The starting design is a 78-residue minibinder that lays its second and third helices against the target, a putative bacterial endonuclease.

Target: MRQRQPAVYIMASKRNGTLYTGVTSNLPRRVWQHREGAGGFSERYDCRLLVWFEMHGTMELAIVREKQIKAGSRAKKLKLIETENPLWRDLWPDIIDGAE

Starting design: DEERRRFIRKLRKIANRVKRALRENGLSEEDVKEIERFYYFFVRWIESNNIRVTEKKLRKIERIFWSIADDAKREARQ

This is the structural model for those sequences.
């Protein structure tokens, strides 16, 4: 019944807006927290759209990946987003509904 | 519309079961409130976006509710 899986994700305020990179062991909960305006950078900059994510097998792997992404340029983050999500769709329904 | 209301009633039952489990395990009322807030977030999401309701989606959402409860239990031990 548990649905914990490590993930790295990027939240955005809007298309090509302010970006927030994070890592979590519970992506639905973390995204919900962002969407409710709870805490920190995302609340201040209204980063409520989940625009990119990547599932990992362990938190160790996810943390390494998050560090790589945070160390990278804004342009690299935009490339990650636009390669898989060129329309900047809110991906929240995808993590709730899933592919089945 | 009746189908959507029935789905929301099932979500309320799930949320209540999870809240009861948290209380039975000695977790705080703040942890219980998080479950309640998550329930209302889902209701708003379903109603505002005309989300198609299915039994598969209900089961997925139930698993998410329990994952949040599990996180709360894990955090309480630290």
């Amino acid at each position: 019944m548990r649905q914990r899986q490590p993930a790295v994700y990027i939240m955005a305020s809007k298309r090509n807006g302010t970006l927030y990179t994070g890592v979590t062991s519970n992506l639905p909960r973390r995204v919900w927290q962002h969407r409710e305006g709870a805490g920190g950078f995302s609340e201040r900059y209204d980063c409520r759209l989940l625009v990119w994510f990547e599932m990992h097998g362990t938190m160790e792997l996810a943390i390494v990946r998050e560090k790589q992404i945070k160390a990278g340029s804004r342009a690299k983050k935009l490339k990650l987003i636009e390669t898989e999500n060129p329309l900047w769709r809110d991906l929240w329904p995808d993590i709730i509904d899933g592919a089945e | 519309d009746e189908e959507r209301r029935r789905f929301i009633r099932k979500l309320r039952k799930i949320a209540n079961r999870v809240k009861r489990a948290l209380r039975e395990n000695g977790l705080s009322e703040e942890d219980v409130k998080e479950i309640e807030r998550f329930y209302y977030f889902f209701v708003r999401w379903i109603e505002s976006n005309n989300i198609r309701v299915t039994e598969k989606k209900l089961r997925k959402i139930e698993r998410i509710f329990w994952s949040i409860a599990d996180d709360a239990k894990r955090e309480a031990r630290q």

On the binder's helix 2, Arg37, Phe38 and Phe41 gather around target Trp32, while Phe42 and Trp45 cover target Ile96. On helix 3, Lys57 pairs with target Asp97, and Asp71 and Glu75 join helix 2's Glu34 in salt bridges to target Arg29.

All structures and binding effects here are inferred by computation, not observed. Each design alters the binder and is compared with the incumbent, the best design so far.

## Design 1

Q: What does changing arginine 74 to methionine in helix 3 do?

A: Predicted affinity is about the same, and the incumbent stays. Methionine still rests against target Arg4 and removes the meeting of like charges there, but that relief brings no clear gain.

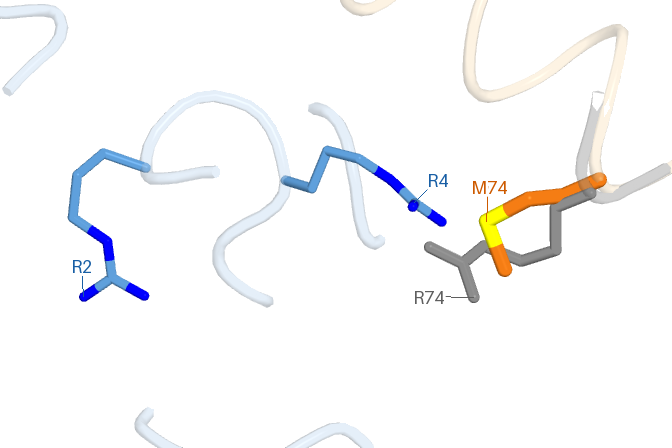
Binder arginine 74 to methionine near target Arg2 and Arg4, with the old side chain gray, the new one orange and target residues blue. The close-ups each come from a single predicted structure, whose polar contacts are dashed; a bond that most other predictions lack is treated as absent in the text.

## Design 2

Q: What about arginine 63 to isoleucine with glutamate 75 to tyrosine?

A: The pair is expected to reduce affinity and is dropped. Arg63 only grazes target Met1 and Gln3, whereas Glu75 forms a salt bridge with target Arg29. Losing that charge is a plausible cause, though the new design cannot be placed reliably and neither replacement is tested alone.

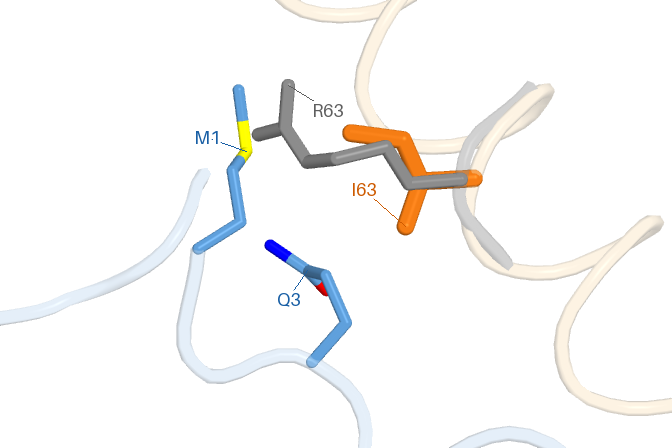
Binder arginine 63 to isoleucine, with target Met1 and Gln3.

## Design 3

Q: How does lysine 57 to serine fare alongside glutamate 75 to leucine?

A: This design is expected to be a weaker binder, so the incumbent stands. Its placement is uncertain. Neutral side chains cannot keep the salt bridges to target Asp97 and Arg29, and either loss could matter.

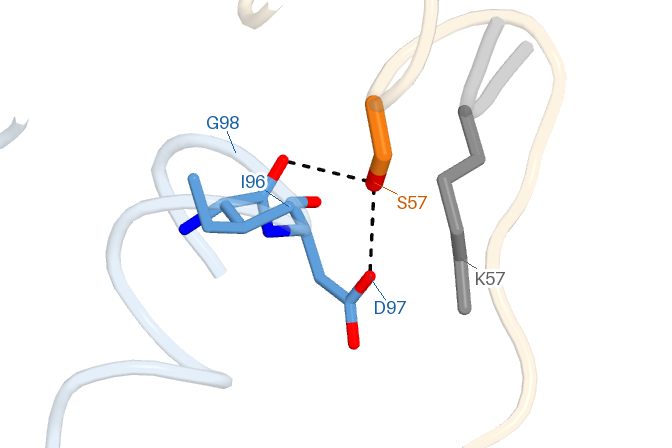
Binder lysine 57 to serine, with target Ile96, Asp97 and Gly98.

## Design 4

Q: Does arginine 44 to lysine in helix 2 make a difference?

A: Predicted binding is essentially unchanged, and arginine stays. Both side chains are positive, and neither holds a steady contact with the target here. Elsewhere, binder Lys60 gains contact with target Asp97 while binder Ser67 leaves target Gln3.

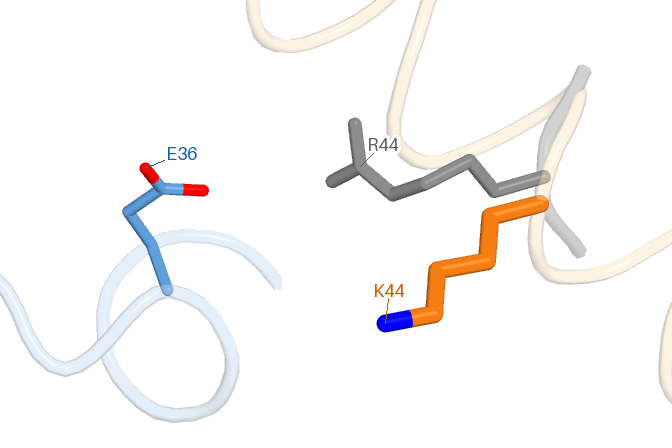
Binder arginine 44 to lysine, with target Glu36.

## Design 5

Q: What follows from phenylalanine 41 to tyrosine in helix 2, plus asparagine 50 to proline in a loop?

A: Predicted affinity is higher, and this becomes the incumbent. Tyrosine keeps the ring against target Trp32 and Trp92 and adds a hydrogen bond to target Arg35, suiting an aromatic patch with a polar edge.

Position 50 has no steady target contact either way, but proline may stiffen the loop, so the credit cannot be assigned. Helix 3 contacts shift too, with Lys60 trading target Ile96 for a hydrogen bond to the Asp97 backbone.

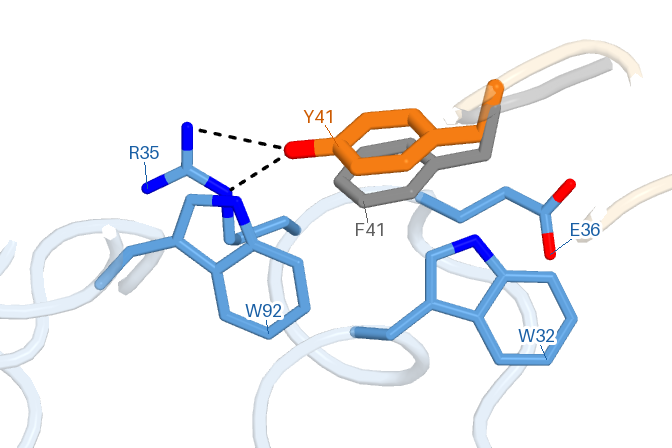
Binder phenylalanine 41 to tyrosine, with target Trp32, Arg35, Glu36 and Trp92.

## Design 6

Q: What happens with lysine 57 to asparagine?

A: It is predicted to impair binding greatly and is discarded. No dependable binding position emerges. Asparagine is shorter and uncharged, so this lone replacement suggests that the salt bridge to target Asp97 matters, in keeping with design 3.

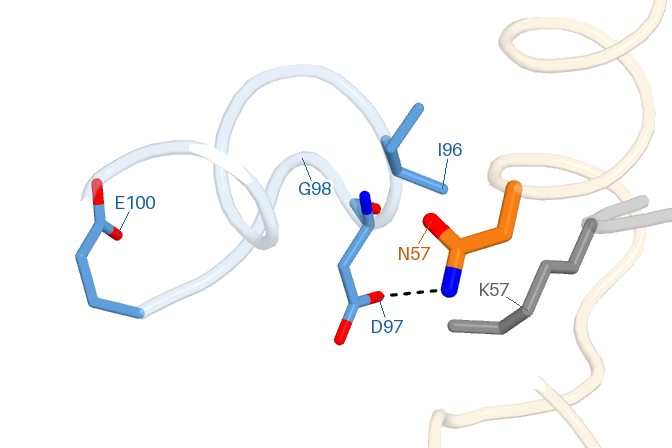
Binder lysine 57 to asparagine, with target Ile96, Asp97, Gly98 and Glu100.

## Design 7

Q: And isoleucine 68 to tyrosine in helix 3?

A: Predicted affinity is far lower, so isoleucine stays. It lies against target Arg29, amid that residue's acidic partners. A bulky ring may crowd this arrangement, although the modelled complex is too uncertain to show it.

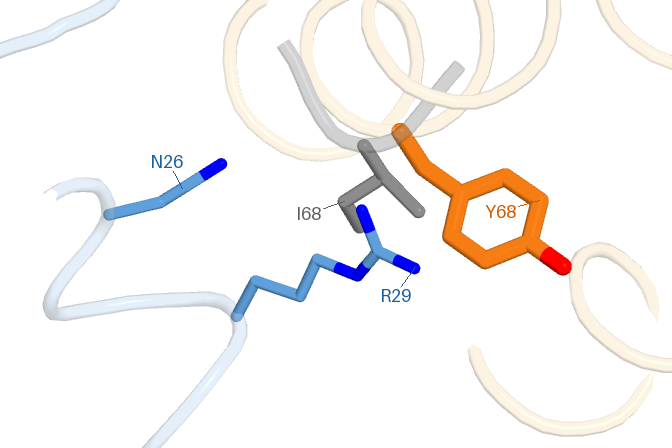
Binder isoleucine 68 to tyrosine, with target Asn26 and Arg29.

## Design 8

Q: What comes of combining serine 67 to glutamate, isoleucine 68 to methionine and alanine 72 to glutamate?

A: The design is expected to be a much weaker binder and is set aside. In the incumbent, Ser67 touches target Arg4 and hydrogen-bonds to target Asn26, Ile68 meets target Arg29, and Ala72 has no steady partner. Longer side chains may fit poorly at 67 and 68, but with no reliable placement, none of the three can be singled out.

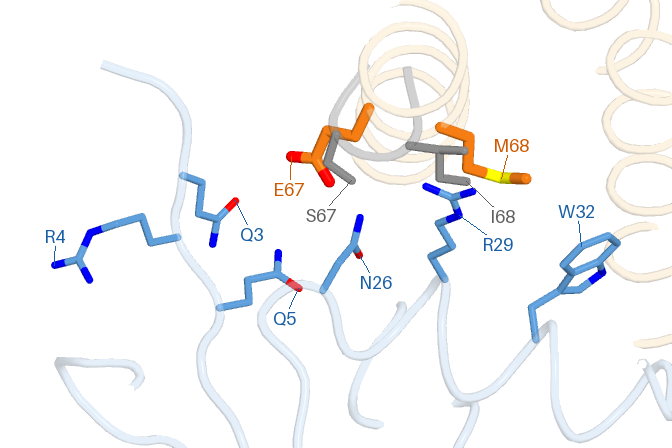
Binder serine 67 to glutamate and isoleucine 68 to methionine, with target Gln3, Arg4, Gln5, Asn26, Arg29 and Trp32.

## Design 9

Q: How does aspartate 71 to glycine affect the design?

A: It is expected to reduce affinity sharply and is not kept. Aspartate both hydrogen-bonds to target Asn26 and pairs with target Arg29. Glycine offers neither interaction and can destabilize a helix, which may explain why the binder finds no clear position.

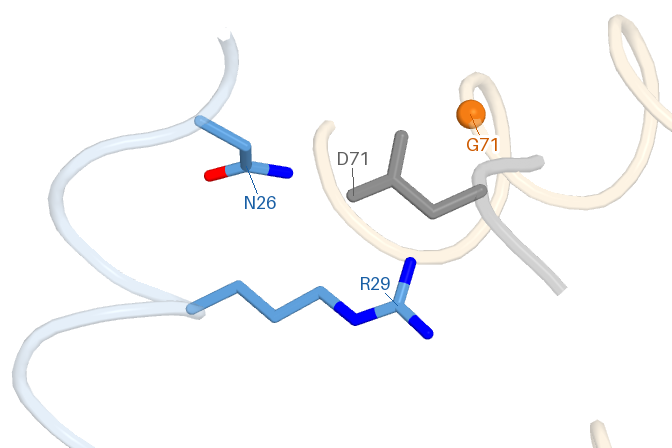
Binder aspartate 71 to glycine, with target Asn26 and Arg29.

## Design 10

Q: What results from lysine 60 to arginine with glutamate 75 to isoleucine?

A: Predicted affinity is much lower, and the incumbent remains. Lys60 hydrogen-bonds to the backbone of target Asp97, as arginine might also do, whereas isoleucine cannot replace the salt bridge to target Arg29. Suspicion falls on position 75 again, but the placement is unreliable and arginine may contribute.

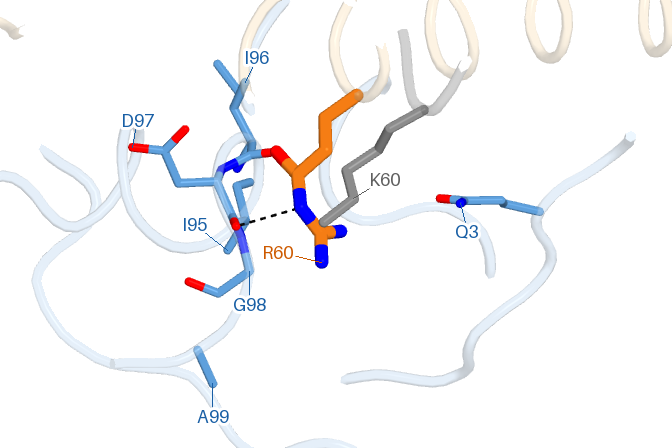
Binder lysine 60 to arginine, with target Gln3 and Ile95 through Ala99.

## Design 11

Q: How do glutamate 34 to arginine and glutamate 75 to alanine perform together?

A: They are predicted to impair binding severely and are dropped. Both glutamates pair with target Arg29, and Glu34 also touches target Trp32. The new geometry is unresolved, but removing these acids and adding a positive charge probably works against Arg29.

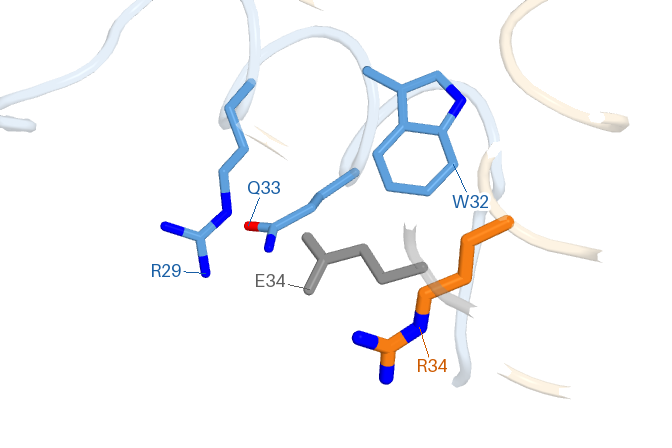
Binder glutamate 34 to arginine, with target Arg29, Trp32 and Gln33.

## Design 12

Q: What about glutamate 34 to aspartate, lysine 56 to phenylalanine and isoleucine 64 to glutamine?

A: A far weaker binder is expected, so none is retained. Aspartate may be too short to reach target Arg29, and glutamine puts a polar group where Ile64 meets target Gln3 and Pro28. Lys56 has no steady contact to lose. Without a trustworthy placement, the cause remains open.

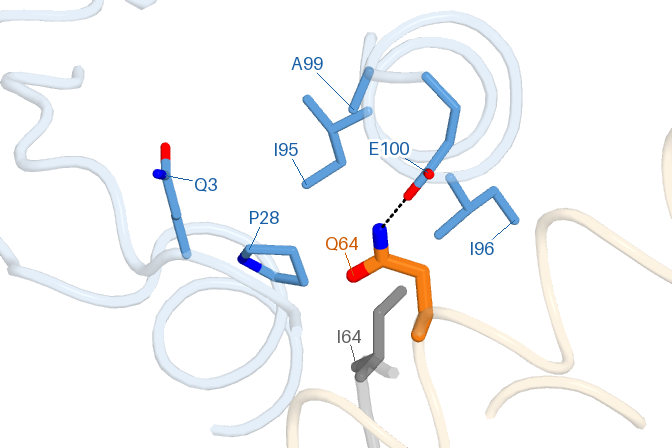
Binder isoleucine 64 to glutamine, with target Gln3, Pro28, Ile95, Ile96, Ala99 and Glu100.

## Design 13

Q: What does alanine 72 to isoleucine in helix 3 bring?

A: It is expected to enhance affinity and joins the incumbent. Alanine has no steady target contact, while the larger isoleucine just brushes target Arg29. It may add nonpolar cover there, but so light a contact does not fully explain the gain.

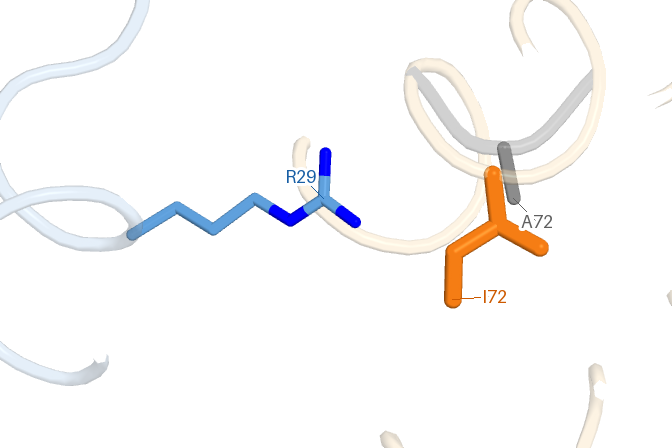
Binder alanine 72 to isoleucine, with target Arg29.

## Design 14

Q: Does lysine 56 to arginine change the picture?

A: Predicted affinity holds roughly level, and lysine stays. Either positive side chain only skims target Glu100, which suggests a peripheral position. Binder Ile64 loses contact with target Gln3 at no evident cost.

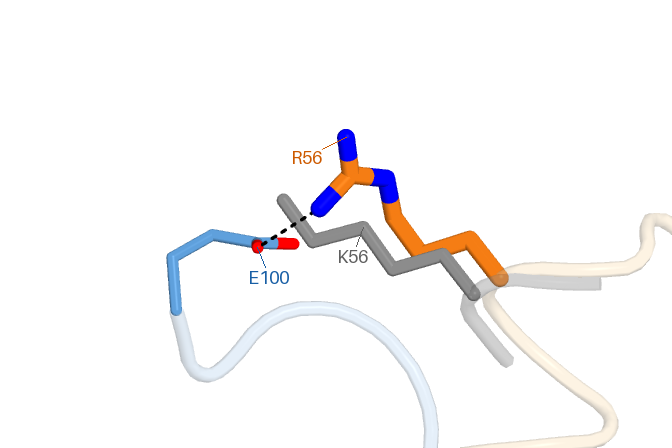
Binder lysine 56 to arginine, with target Glu100.

## Design 15

Q: What is the effect of lysine 60 to asparagine?

A: It is predicted to improve binding, giving a new incumbent. In the previous one, Lys60 only grazes target Gln3 and the stretch from Ile96 to Ala99. Asparagine settles against Asp97, so a short polar group may fit this spot better. The gain comes even though binder Asp70 loses a salt bridge to target Arg4 and binder Ile64 leaves Gln3.

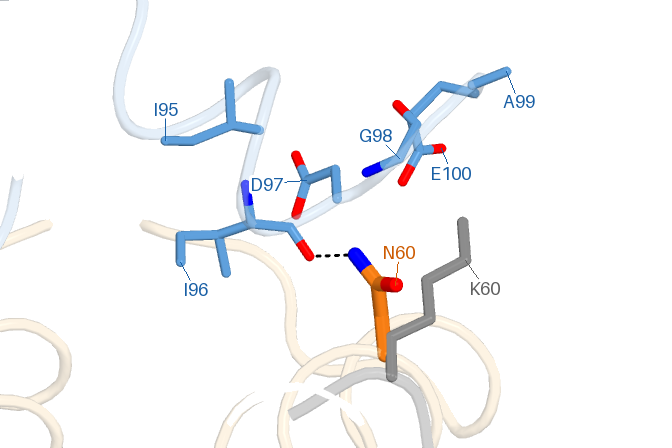
Binder lysine 60 to asparagine, with target Ile95 through Glu100.

## Design 16

Q: What follows from phenylalanine 42 to methionine, isoleucine 46 to valine and arginine 74 to glutamate?

A: This design is expected to be a stronger binder, and all three are kept. Flexible Met42 retains target Ile96 but gives up Trp92, and position 46 has no steady contact before or after. Glu74 removes the like charge near target Arg4 without forming a lasting contact, though removing it alone made little difference in design 1.

Binder Lys57 now also touches Ile96, and binder Asn60 hydrogen-bonds to the target Ile95 backbone. A better fit there may help, but no single replacement can be credited.

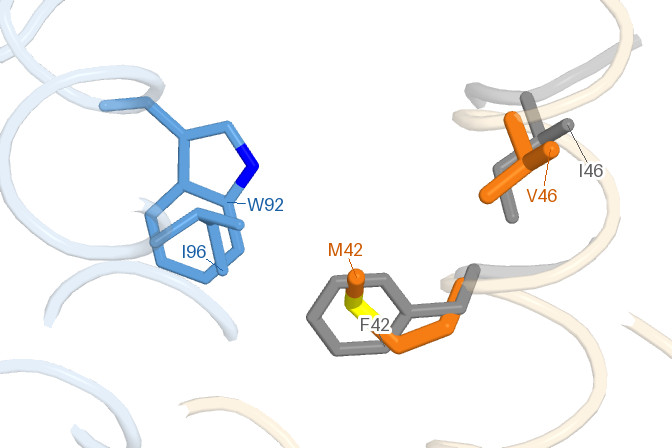
Binder phenylalanine 42 to methionine and isoleucine 46 to valine, with target Trp92 and Ile96.

## What the target wants

Design 16 is the best overall, with a confidently modelled interface and predicted affinity far above the start. It carries Tyr41, Met42, Val46, Pro50, Asn60, Ile72 and Glu74.

Final design: DEERRRFIRKLRKIANRVKRALRENGLSEEDVKEIERFYYYMVRWVESNPIRVTEKKLRNIERIFWSIADDIKEEARQ

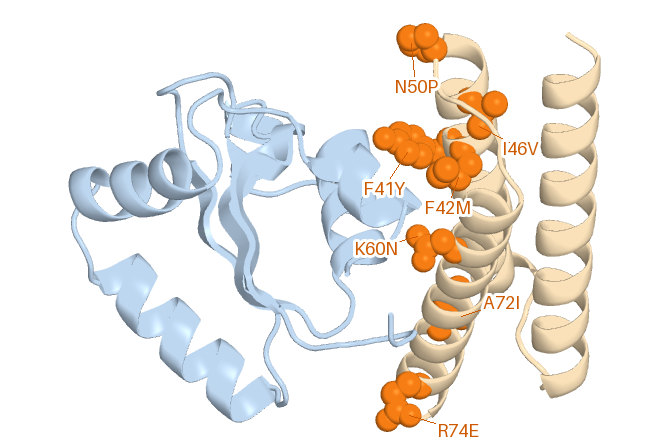
The whole final complex, with the target pale blue, the binder pale orange and side chains that differ from the start as orange spheres.

The predictions favor acidic binder residues around target Arg29: Glu34, Glu75 and Asp71, which also engages target Asn26 and Arg4. The evidence is most direct for Asp71, since the glutamates are only replaced in combinations. Nearby, they favor isoleucine at 68 and 72 and retain small, polar Ser67.

Target Trp32, Trp92 and Ile96 are covered by aromatic and nonpolar side chains at binder positions 38, 41, 42, 45 and 61, with Tyr41 adding a hydrogen bond to target Arg35. Binder Ile64 covers target Pro28. The predictions also favor positive Lys57 opposite target Asp97, and short, polar Asn60 against the backbone of target Ile95 and Ile96.

They argue against stripping charge from position 57 or from the acids around Arg29, and against a bulky ring at 68.